The target was a transcriptional regulator from Staphylococcaceae. Its binding site spanned helices and adjoining loops, with a cluster of arginines on one part and aromatic, aliphatic and acidic side chains across the rest.

Target sequence: MNTQFSVSIHILTLLATEKEPVSSQYIADSINSNATLVRKICRYLRDGHYIQSSQGISGYSLSSSANEIHLGDLYQLIFSETMHFAKIHKDTNQHCHVGKNISHALDEIYSEVDTTIINKLNTYTIQSVIDHF

Starting antibody Fv: VH: QITLKESGPTLVKPTQTLTLTCTFSGFSLSVKRVVESWIRQPPGKALEWLALIAHVDSKSNNPSLKSRLTVTKDTSKNQVVLTMTNMDPVDTATYYCARLEFGEGLLYWGQGTLVTVSS VL: DIQMTQSPSSLSTSVGDRVTITCRASQGISDDLAWYQQKPGKAPKLLIYEASSLQSGVASRFSGSGSGTDFTFTISSLQPEDVATYFCQQTHVLPTTFGQGTKLEIK

Here is the predicted structure of the unmutated complex.
């Protein structure tokens, strides 16, 4: 699991608690991370309509209320359709019965686990994160 | 292979309501990174963005047309529907549906449908 | 709304020539700009996103540059198949807006 998901939660939580649009520099400072990662994640969040850019003032704000942003939906935005919660090793020995079948079997099992993760995460919102402070 | 196709009437009278359907193949509207836009182009003029709909029913309409536009989706039919009320001859244009490629731009477009508004 | 102004509105030049088209935003848009090619009767084709990133499968003779309010689209060596209208689009704020287009022709 990479940190893009937790960083996206951090960004949305920061925007939910600030009264004014927040600059990308302020976001990068809060996360203590490089601006390239912040810019990539903000672009995905904007494309998904979780955040918006401001006219005339540099910075971001939420497009929807913190209690309407569910963590499972955010997880699915950040992780592509083809990514599982964990990696499956590839290019196995096709002359081995286990080796030729393991990727397919794990793909099915991991898909069920991914669904469970998403469903559990959808019981939380960005407001839930704030409430845990 | 992802494809989009617009369907609906090509001739509409002033004051009537236009309904256009965008039908998708090669992907499902239940996929999380799906954001679809409606865009129009009057003959010889610039493209004008009309509306979008995101996976989780997040919607946005162009403010200049906001009260006239409704966008809905039907994931079981893999369709997005645009409704535009009170049509006027100035609304004559080619209407496109398009899908955003996240991190990039409007990568997938339908072929467009010309809608003429006249008496 | 952010207005996008393209220059020139039309351009006629020779095969092999360098083509330059500019796009100006009425407010700062960072690098949130895309370039499209549109041939008669066809939908726009995405060429460049984020001001300078070339879309997969697009010829390397196309390039873009700029940030803030002033952006440039370049064809390094014009080919016959590049005859089209070219549009910029700002993707910084909604409503997303397009330039009026530049019609490119060959002499």
């Amino acid at each position: 699991m990479n940190t893009q998901f937790s960083v996206s939660i951090h960004i949305l939580t920061l925007l939910a608690t600030e009264k004014e649009p927040v600059s990308s520099q302020y976001i990068a400072d809060s996360i203590n991370s490089n601006a390239t990662l912040v810019r990539k994640i903000c672009r995905y969040l904007r494309d998904g309509h979780y955040i918006q850019s401001s006219q005339g003032i540099s910075g971001y704000s939420l497009s929807s209320s913190a209690n309407e942003i569910h963590l499972g939906d955010l997880y699915q935005l950040i992780f592509s359709e083809t990514m599982h919660f964990a990696k499956i090793h590839k290019d196995t020995n096709q002359h081995c019965h286990v080796g030729k079948n393991i990727s397919h079997a794990l793909d099915e099992i991991y898909s069920e686990v991914d669904t469970t993760i998403i469903n559990k995460l959808n019981t939380y919102t960005i407001q839930s994160v704030i409430d845990h402070f | 292979q992802i494809t989009l196709k617009e369907s609906g009437p090509t001739l509409v009278k002033p004051t009537q309501t236009l309904t256009l359907t965008c039908t998708f193949s090669g992907f499902s509207l239940s996929v999380k990174r799906v954001v679809e836009s409606w865009i129009r182009q009057p003959p010889g003029k610039a493209l004008e963005w009309l509306a979008l709909i995101a996976h989780v029913d997040s919607k946005s309409n162009n403010p200049s047309l906001k009260s006239r536009l409704t966008v809905t989706k039907d994931t079981s039919k893999n369709q997005v529907v645009l409704t535009m009320t009170n049509m006027d001859p100035v609304d004559t244009a080619t209407y496109y549906c398009a899908r955003l490629e996240f991190g990039e731009g409007l990568l997938y477009w339908g072929q467009g449908t010309l809608v003429t508004v006249s008496s | 709304d952010i207005q996008m102004t393209q220059s020139p509105s039309s351009l006629s030049t020779s095969v092999g020539d360098r083509v330059t088209i500019t796009c100006r935003a009425s407010q700062g848009i960072s690098d949130d700009l895309a370039w499209y090619q549109q041939k008669p009767g066809k939908a726009p084709k995405l060429l460049i996103y984020e001001a300078s990133s070339l879309q997969s499968g697009v010829a390397s003779r196309f390039s873009g540059s700029g940030s803030g309010t002033d952006f440039t689209f370049t064809i390094s060596s014009l080919q016959p198949e590049d005859v089209a209208t070219y549009f910029c689009q700002q993707t910084h704020v909604l409503p997303t807006t397009f330039g009026q287009g530049t019609k490119l022709e060959i002499k």

All structures here were computed, and every verdict on binding came from a predicted score for the interface, not from a measurement. Binder residues are marked HC (heavy chain) or LC (light chain) and numbered sequentially along each chain.

In the starting model, acidic LC residues paired with target Arg39, Arg43 and Arg46. CDR-H3 lay against target Asp47, CDR-H2 near target His49 and Asp73, and CDR-H1 along the target's stretch from Gln76 to Glu81.

The first candidate changed HC Arg33 to Tyr, HC Leu100 to Tyr and LC Asp31 to Trp. Predicted affinity fell steeply. HC Arg33 had hydrogen-bonded to the backbone of target Leu77 and Ile78, HC Leu100 had rested on target Asp47, and LC Asp31 had paired with target Arg39. Three new aromatic side chains may have been hard to accommodate, but the complex could not be modelled reliably.

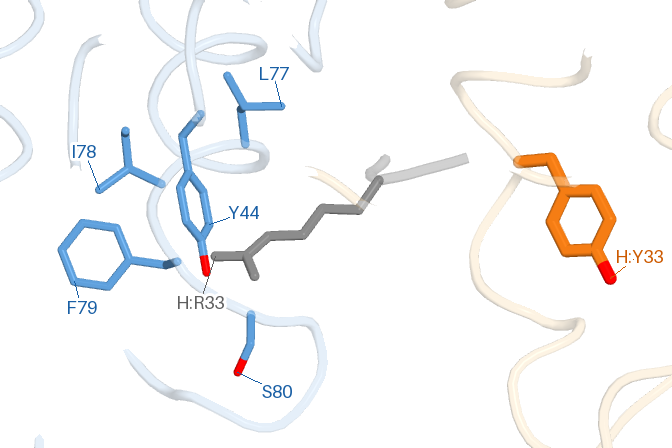
HC Arg33 to Tyr is overlaid on the earlier pose, with the old side chain gray, the new one orange, and target Tyr44 and Leu77 through Ser80 blue. Dashes in these pictures mark polar contacts in a single prediction; the text follows the consensus of the predictions, so the two can differ.

Changing HC Gly103 to Lys, LC Asp32 to Ala and LC Glu50 to Ser was expected to reduce affinity greatly. The two LC carboxylates had formed salt bridges with target Arg46 and Arg43, and the glycine's backbone had bonded to target Asp47. No dependable pose emerged, although removing acids and adding a lysine near arginines plausibly spoiled the charge match.

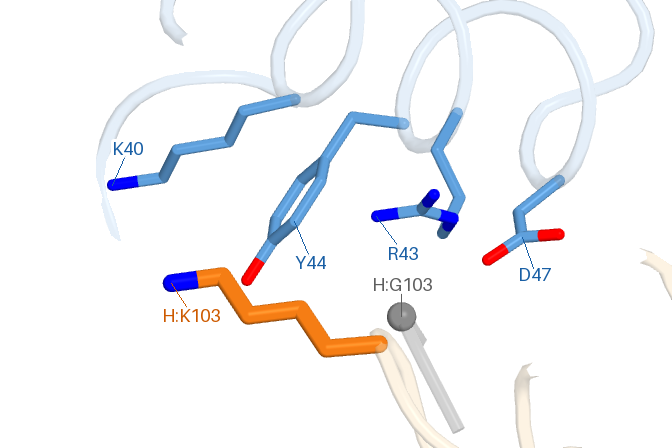
HC Gly103 to Lys is superimposed on the earlier pose beside target Lys40, Arg43, Tyr44 and Asp47.

A candidate with HC Lys32 to Arg, HC Leu52 to Phe and LC Val93 to Ile was inferior by the score. The arginine reached beyond target Gln76 to Phe79 and Glu81, and the phenylalanine stayed on target His49. The isoleucine lost touch with target Ser53, and HC Arg33 with target Ser80. This mixture of gains and losses did not clearly explain the decline.

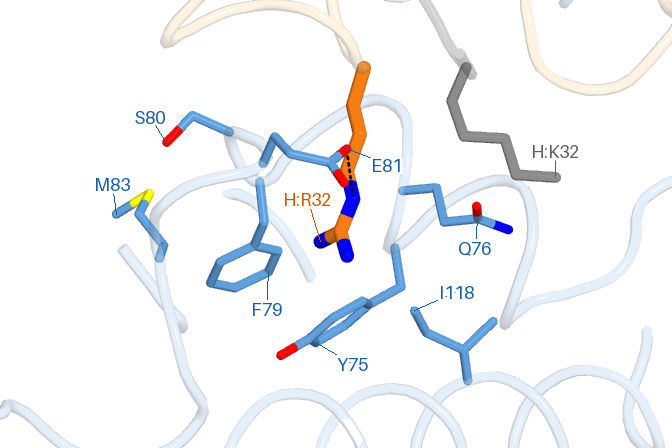
HC Lys32 to Arg is shown with target residues including Gln76, Phe79 and Glu81.

With HC Arg33 to Leu, HC Val35 to Tyr and LC Asp32 to Tyr, the antibody was expected to be a much weaker binder. Leucine could not supply the arginine's side-chain hydrogen bonds, and tyrosine could not keep the LC salt bridge to target Arg46. HC Val35 had only grazed target Asp47 and His49. The new pose was too uncertain to show which change mattered.

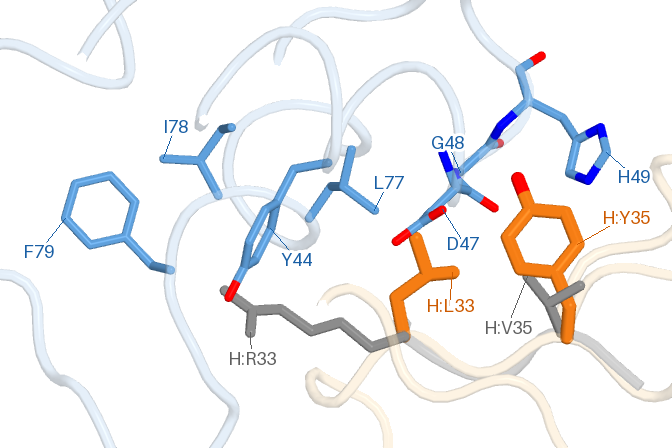
HC Arg33 to Leu and HC Val35 to Tyr are overlaid on the earlier pose near target Tyr44, Asp47, His49 and Leu77.

HC Leu52 to Ile, HC Ser58 to Met and LC Asp31 to Ser together left predicted affinity about level. Both new CDR-H2 side chains lay against target His49, while the LC serine gave up the salt bridge to target Arg39. Either that bridge contributed little or the added packing offset its loss.

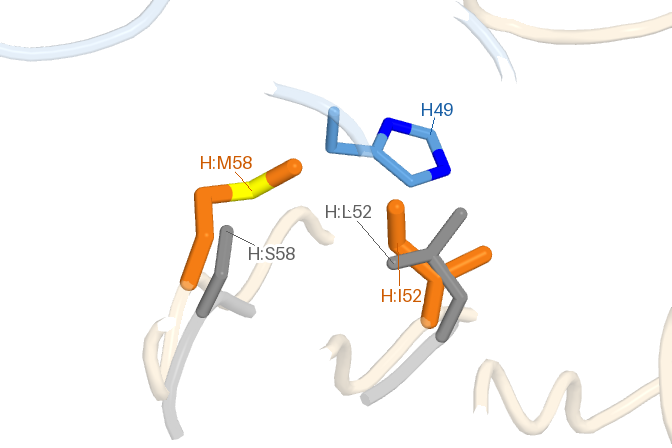
HC Leu52 to Ile and HC Ser58 to Met appear with target His49.

On its own, HC Leu100 to Tyr lowered predicted affinity. The CDR-H3 leucine had pressed against target Asp47, whereas the tyrosine scarcely met it. A rigid ring apparently suited this space less well than a branched chain, showing that a larger residue need not make more contact.

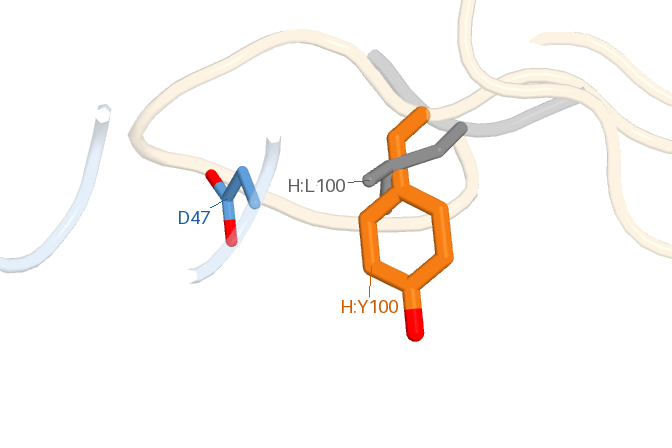
HC Leu100 to Tyr is drawn beside target Asp47.

The next candidate combined HC Leu100 to His, HC Phe102 to Val and LC Leu94 to Ser, and was far inferior by the score. Histidine still met target Asp47, but valine no longer reached target Tyr44, and serine left target His49. HC Arg33 also lost its contact with target Tyr44 and its bond to target Leu77. Thinner packing around the target's rings was a plausible cause.

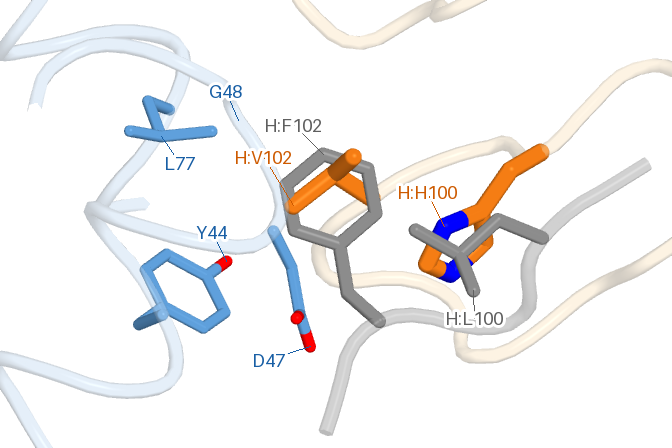
HC Phe102 to Val and HC Leu100 to His are shown with target Tyr44, Asp47, Gly48 and Leu77.

HC Val31 to Ser, HC Lys32 to Val and HC Gly103 to Pro sent predicted affinity sharply down. The original CDR-H1 pair had touched target Glu81 and Gln76. Proline restricts the backbone and lacks an amide hydrogen, so it may have disrupted the glycine's bond to target Asp47. Without a trustworthy pose, this remained conjecture.

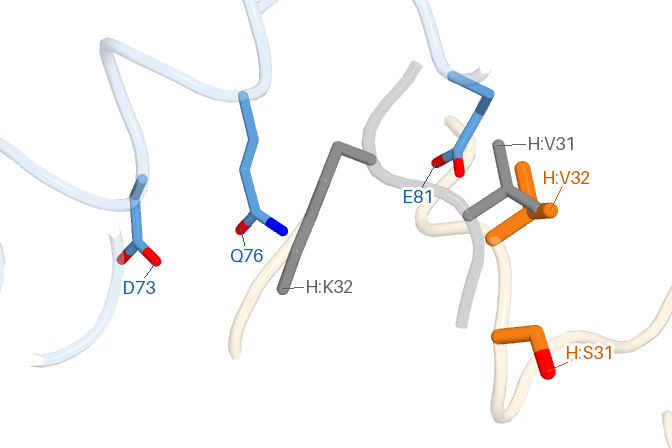
HC Lys32 to Val and HC Val31 to Ser are placed on the earlier pose near target Asp73, Gln76 and Glu81.

The single replacement LC Leu94 to Ile made no appreciable difference to the score. Both isomers rested against target His49 from CDR-L3, suggesting that their exact branching mattered little.

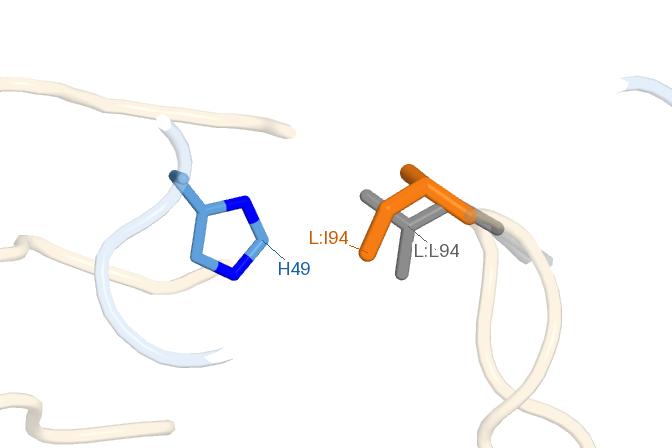
LC Leu94 to Ile appears next to target His49.

A candidate carrying HC Val35 to Ile, HC Gly103 to Ala and LC Asp31 to Gly was expected to be a weaker binder. Isoleucine settled against target His49, and alanine kept the backbone bond to target Asp47 while touching target Arg43 and Tyr44. However, the salt bridge to target Arg39 disappeared, as did the bond from HC Arg33 to target Ile78. No single cause could be isolated. The starting antibody remained the best design so far.

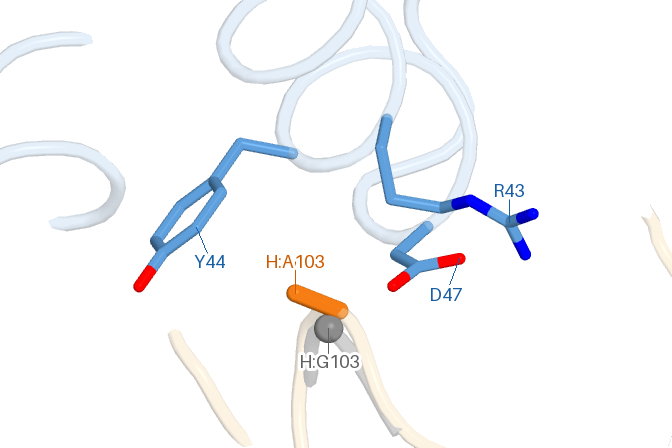
HC Gly103 to Ala is drawn with target Arg43, Tyr44 and Asp47.

When HC Ser58 to Arg was tried alone, predicted affinity rose. The CDR-H2 serine had hardly reached target His49. Arginine lay along target His49 and Tyr50 and hydrogen-bonded to the target's His49 backbone and Ser64, although HC Leu52 lost its contact. A long chain ending in hydrogen-bond donors seemed well matched to this loop. The candidate became the best design so far.

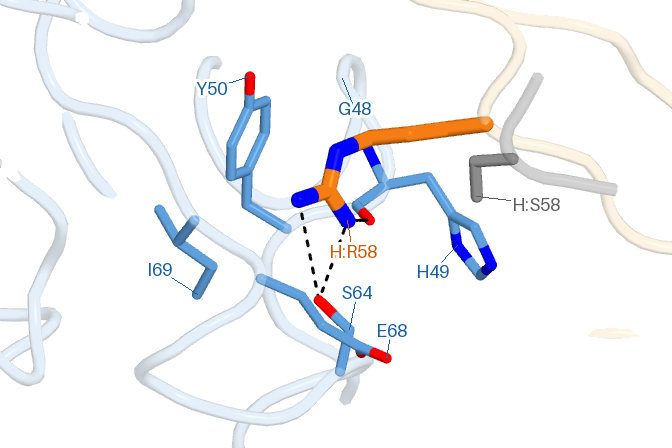
HC Ser58 to Arg is shown among target residues including Gly48, His49, Tyr50 and Ser64.

On that background, HC Val31 to Glu was expected to leave affinity essentially unchanged. Glutamate touched target Glu81 as valine had. The like charges carried no evident penalty, perhaps because solvent screened them, and the candidate was set aside.

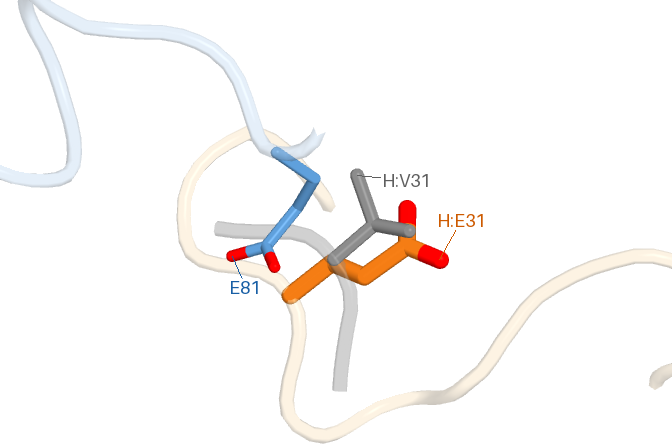
HC Val31 to Glu appears beside target Glu81.

HC Lys32 to Val scored about the same as the best design so far. Valine kept the contact with target Gln76 and added target Asp73 and Leu77. Meanwhile, HC Val56 left target Asp73, and HC Arg58 traded its bond to target Ser64 for bonds to target Gly48 and Tyr50. The shifts appeared to balance, and the candidate was not adopted.

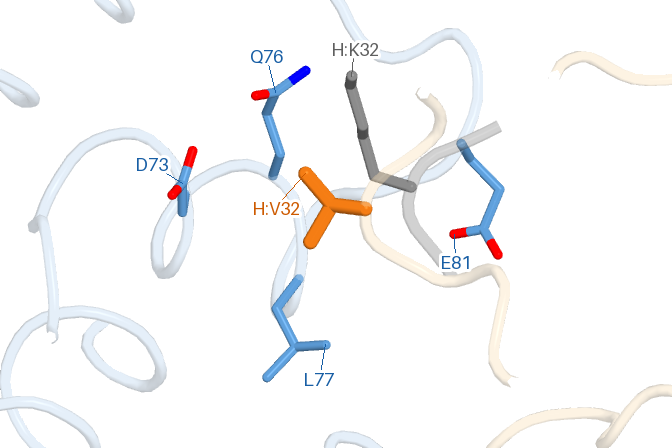
HC Lys32 to Val is drawn with target Asp73, Gln76, Leu77 and Glu81.

After HC Arg33 to Ile, HC Phe102 to Leu and LC Glu50 to Lys, predicted affinity held roughly steady. Isoleucine exchanged the arginine's hydrogen bonds for packing along target Gln76, Leu77 and Ser80, and leucine stayed on target Asp47 and Leu77. Lysine forfeited the salt bridge to target Arg43, but LC Asp32 formed one instead, possibly compensating. The candidate was not kept, yet it suggested that none of the three original residues was indispensable.

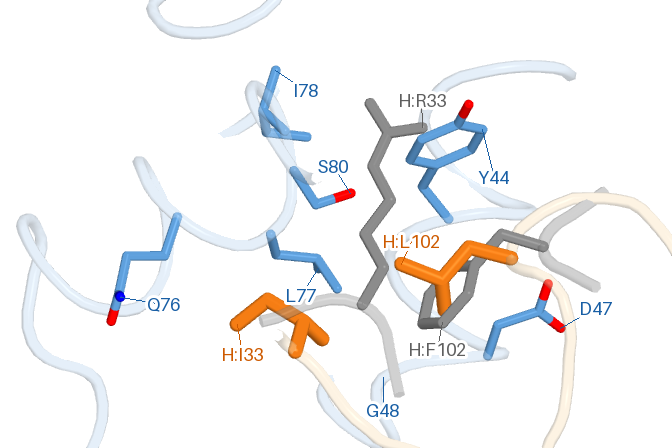
HC Arg33 to Ile and HC Phe102 to Leu are shown near target Tyr44, Asp47, Gln76, Leu77 and Ser80.

Combining HC Val31 to Glu, HC Val56 to Arg and LC His92 to Leu was expected to enhance affinity. Where HC Val56 had merely touched target Asp73, arginine formed a salt bridge and also hydrogen-bonded to target His70. The LC leucine lost a backbone bond to target Ser53 but lay against both that residue and target Arg46. HC Lys32 gained bonds to target Gln76 and Glu81. The new charge pair offered a reasonable explanation, though it was never tested separately. All three replacements were carried forward.

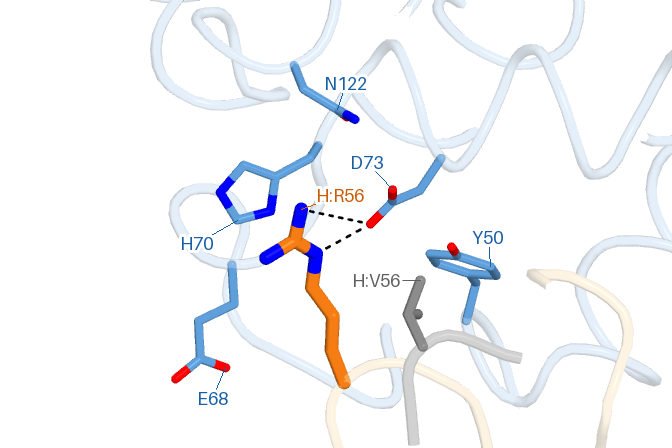
HC Val56 to Arg appears with target Tyr50, Glu68, His70, Asp73 and Asn122.

A candidate with HC Lys32 to Val, HC Ser60 to Tyr and LC Gln55 to Leu was neither clearly superior nor inferior by the score. Tyrosine bonded to the backbone of target His49 and Ser63, while valine lost the lysine's bonds to target Gln76 and Glu81. LC position 55 had no lasting contact in either form. Gains and losses may have cancelled, and the best design so far stood.

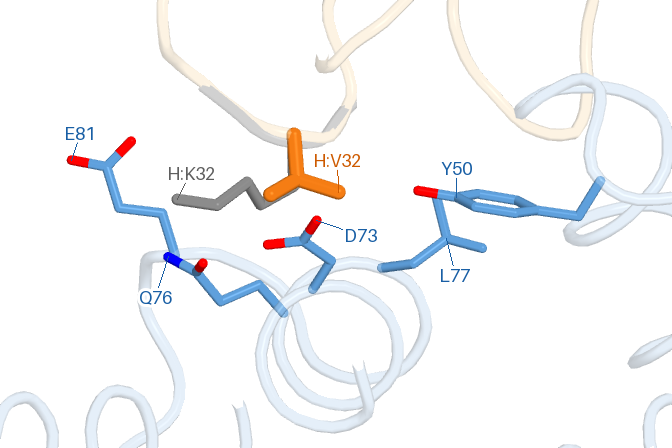
HC Lys32 to Val is shown beside target Tyr50, Asp73, Gln76, Leu77 and Glu81.

HC Lys32 to Val, HC Glu36 to Ile and HC Ser60 to Asp gave a candidate expected to be a stronger binder. Aspartate rested on target His49, which serine had only brushed. Valine stayed against target Asp73 and Gln76 without the lysine's hydrogen bonds, and HC position 36 made no persistent contact before or after. The contacts did not readily explain the gain; isoleucine may have improved packing within the antibody, but that was untested. All three replacements were kept.

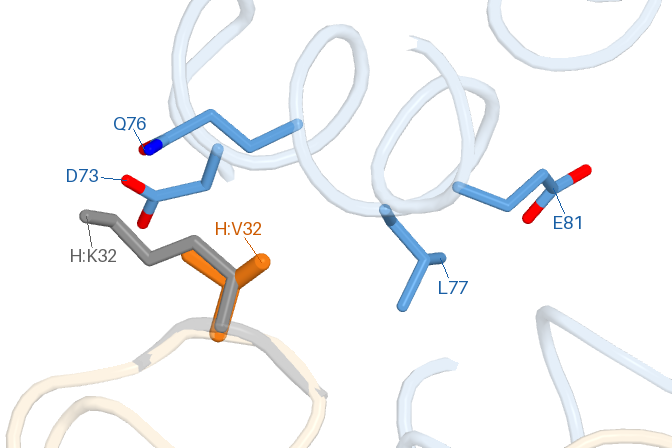
HC Lys32 to Val appears among target Asp73, Gln76, Leu77 and Glu81.

That candidate was the best overall, with predicted affinity far above the start and a confidently modelled interface. It carried HC Glu31, Val32, Ile36, Arg56, Arg58 and Asp60, together with LC Leu92.

Final sequence: VH: QITLKESGPTLVKPTQTLTLTCTFSGFSLSEVRVVISWIRQPPGKALEWLALIAHRDRKDNNPSLKSRLTVTKDTSKNQVVLTMTNMDPVDTATYYCARLEFGEGLLYWGQGTLVTVSS VL: DIQMTQSPSSLSTSVGDRVTITCRASQGISDDLAWYQQKPGKAPKLLIYEASSLQSGVASRFSGSGSGTDFTFTISSLQPEDVATYFCQQTLVLPTTFGQGTKLEIK

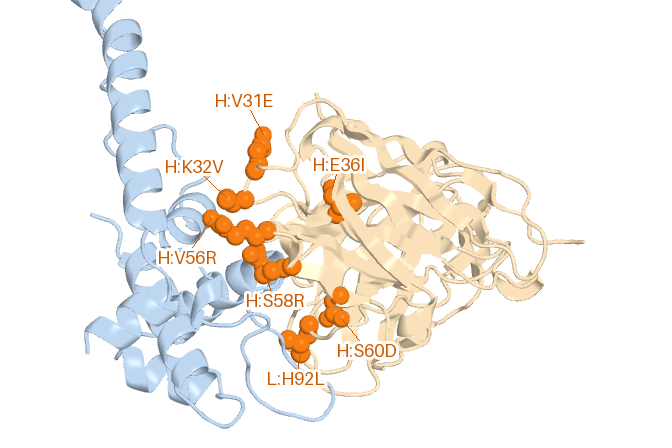
The whole final complex shows the target in pale blue, the binder in pale orange, and side chains that differ from the start as orange spheres.

Against this target, the predictions favored long, positively charged hydrogen-bond donors in CDR-H2: HC Arg58 along target Gly48 to Tyr50 and, with less direct evidence, HC Arg56 opposite target Asp73. In CDR-H3 they favored HC Leu100 and HC Gly103 against target Asp47, with a sizeable hydrophobic residue at HC position 102 reaching target Leu77. HC position 33 met the same leucine, using arginine or, in one combination, isoleucine. On the LC, the preferred design set acidic Asp32 and Glu50 against target Arg43, with LC Asp32 also pairing with target Arg46, and placed aliphatic residues at LC positions 92 and 93 along target Ser53 to Gln55.

The predictions allowed some variety at HC positions 31 and 32 but disfavored tyrosine at HC position 100. They also disfavored every combination that replaced HC Gly103, removed LC Asp32 or shrank HC Phe102 to valine, making those changes sensible to avoid even though none was tested alone.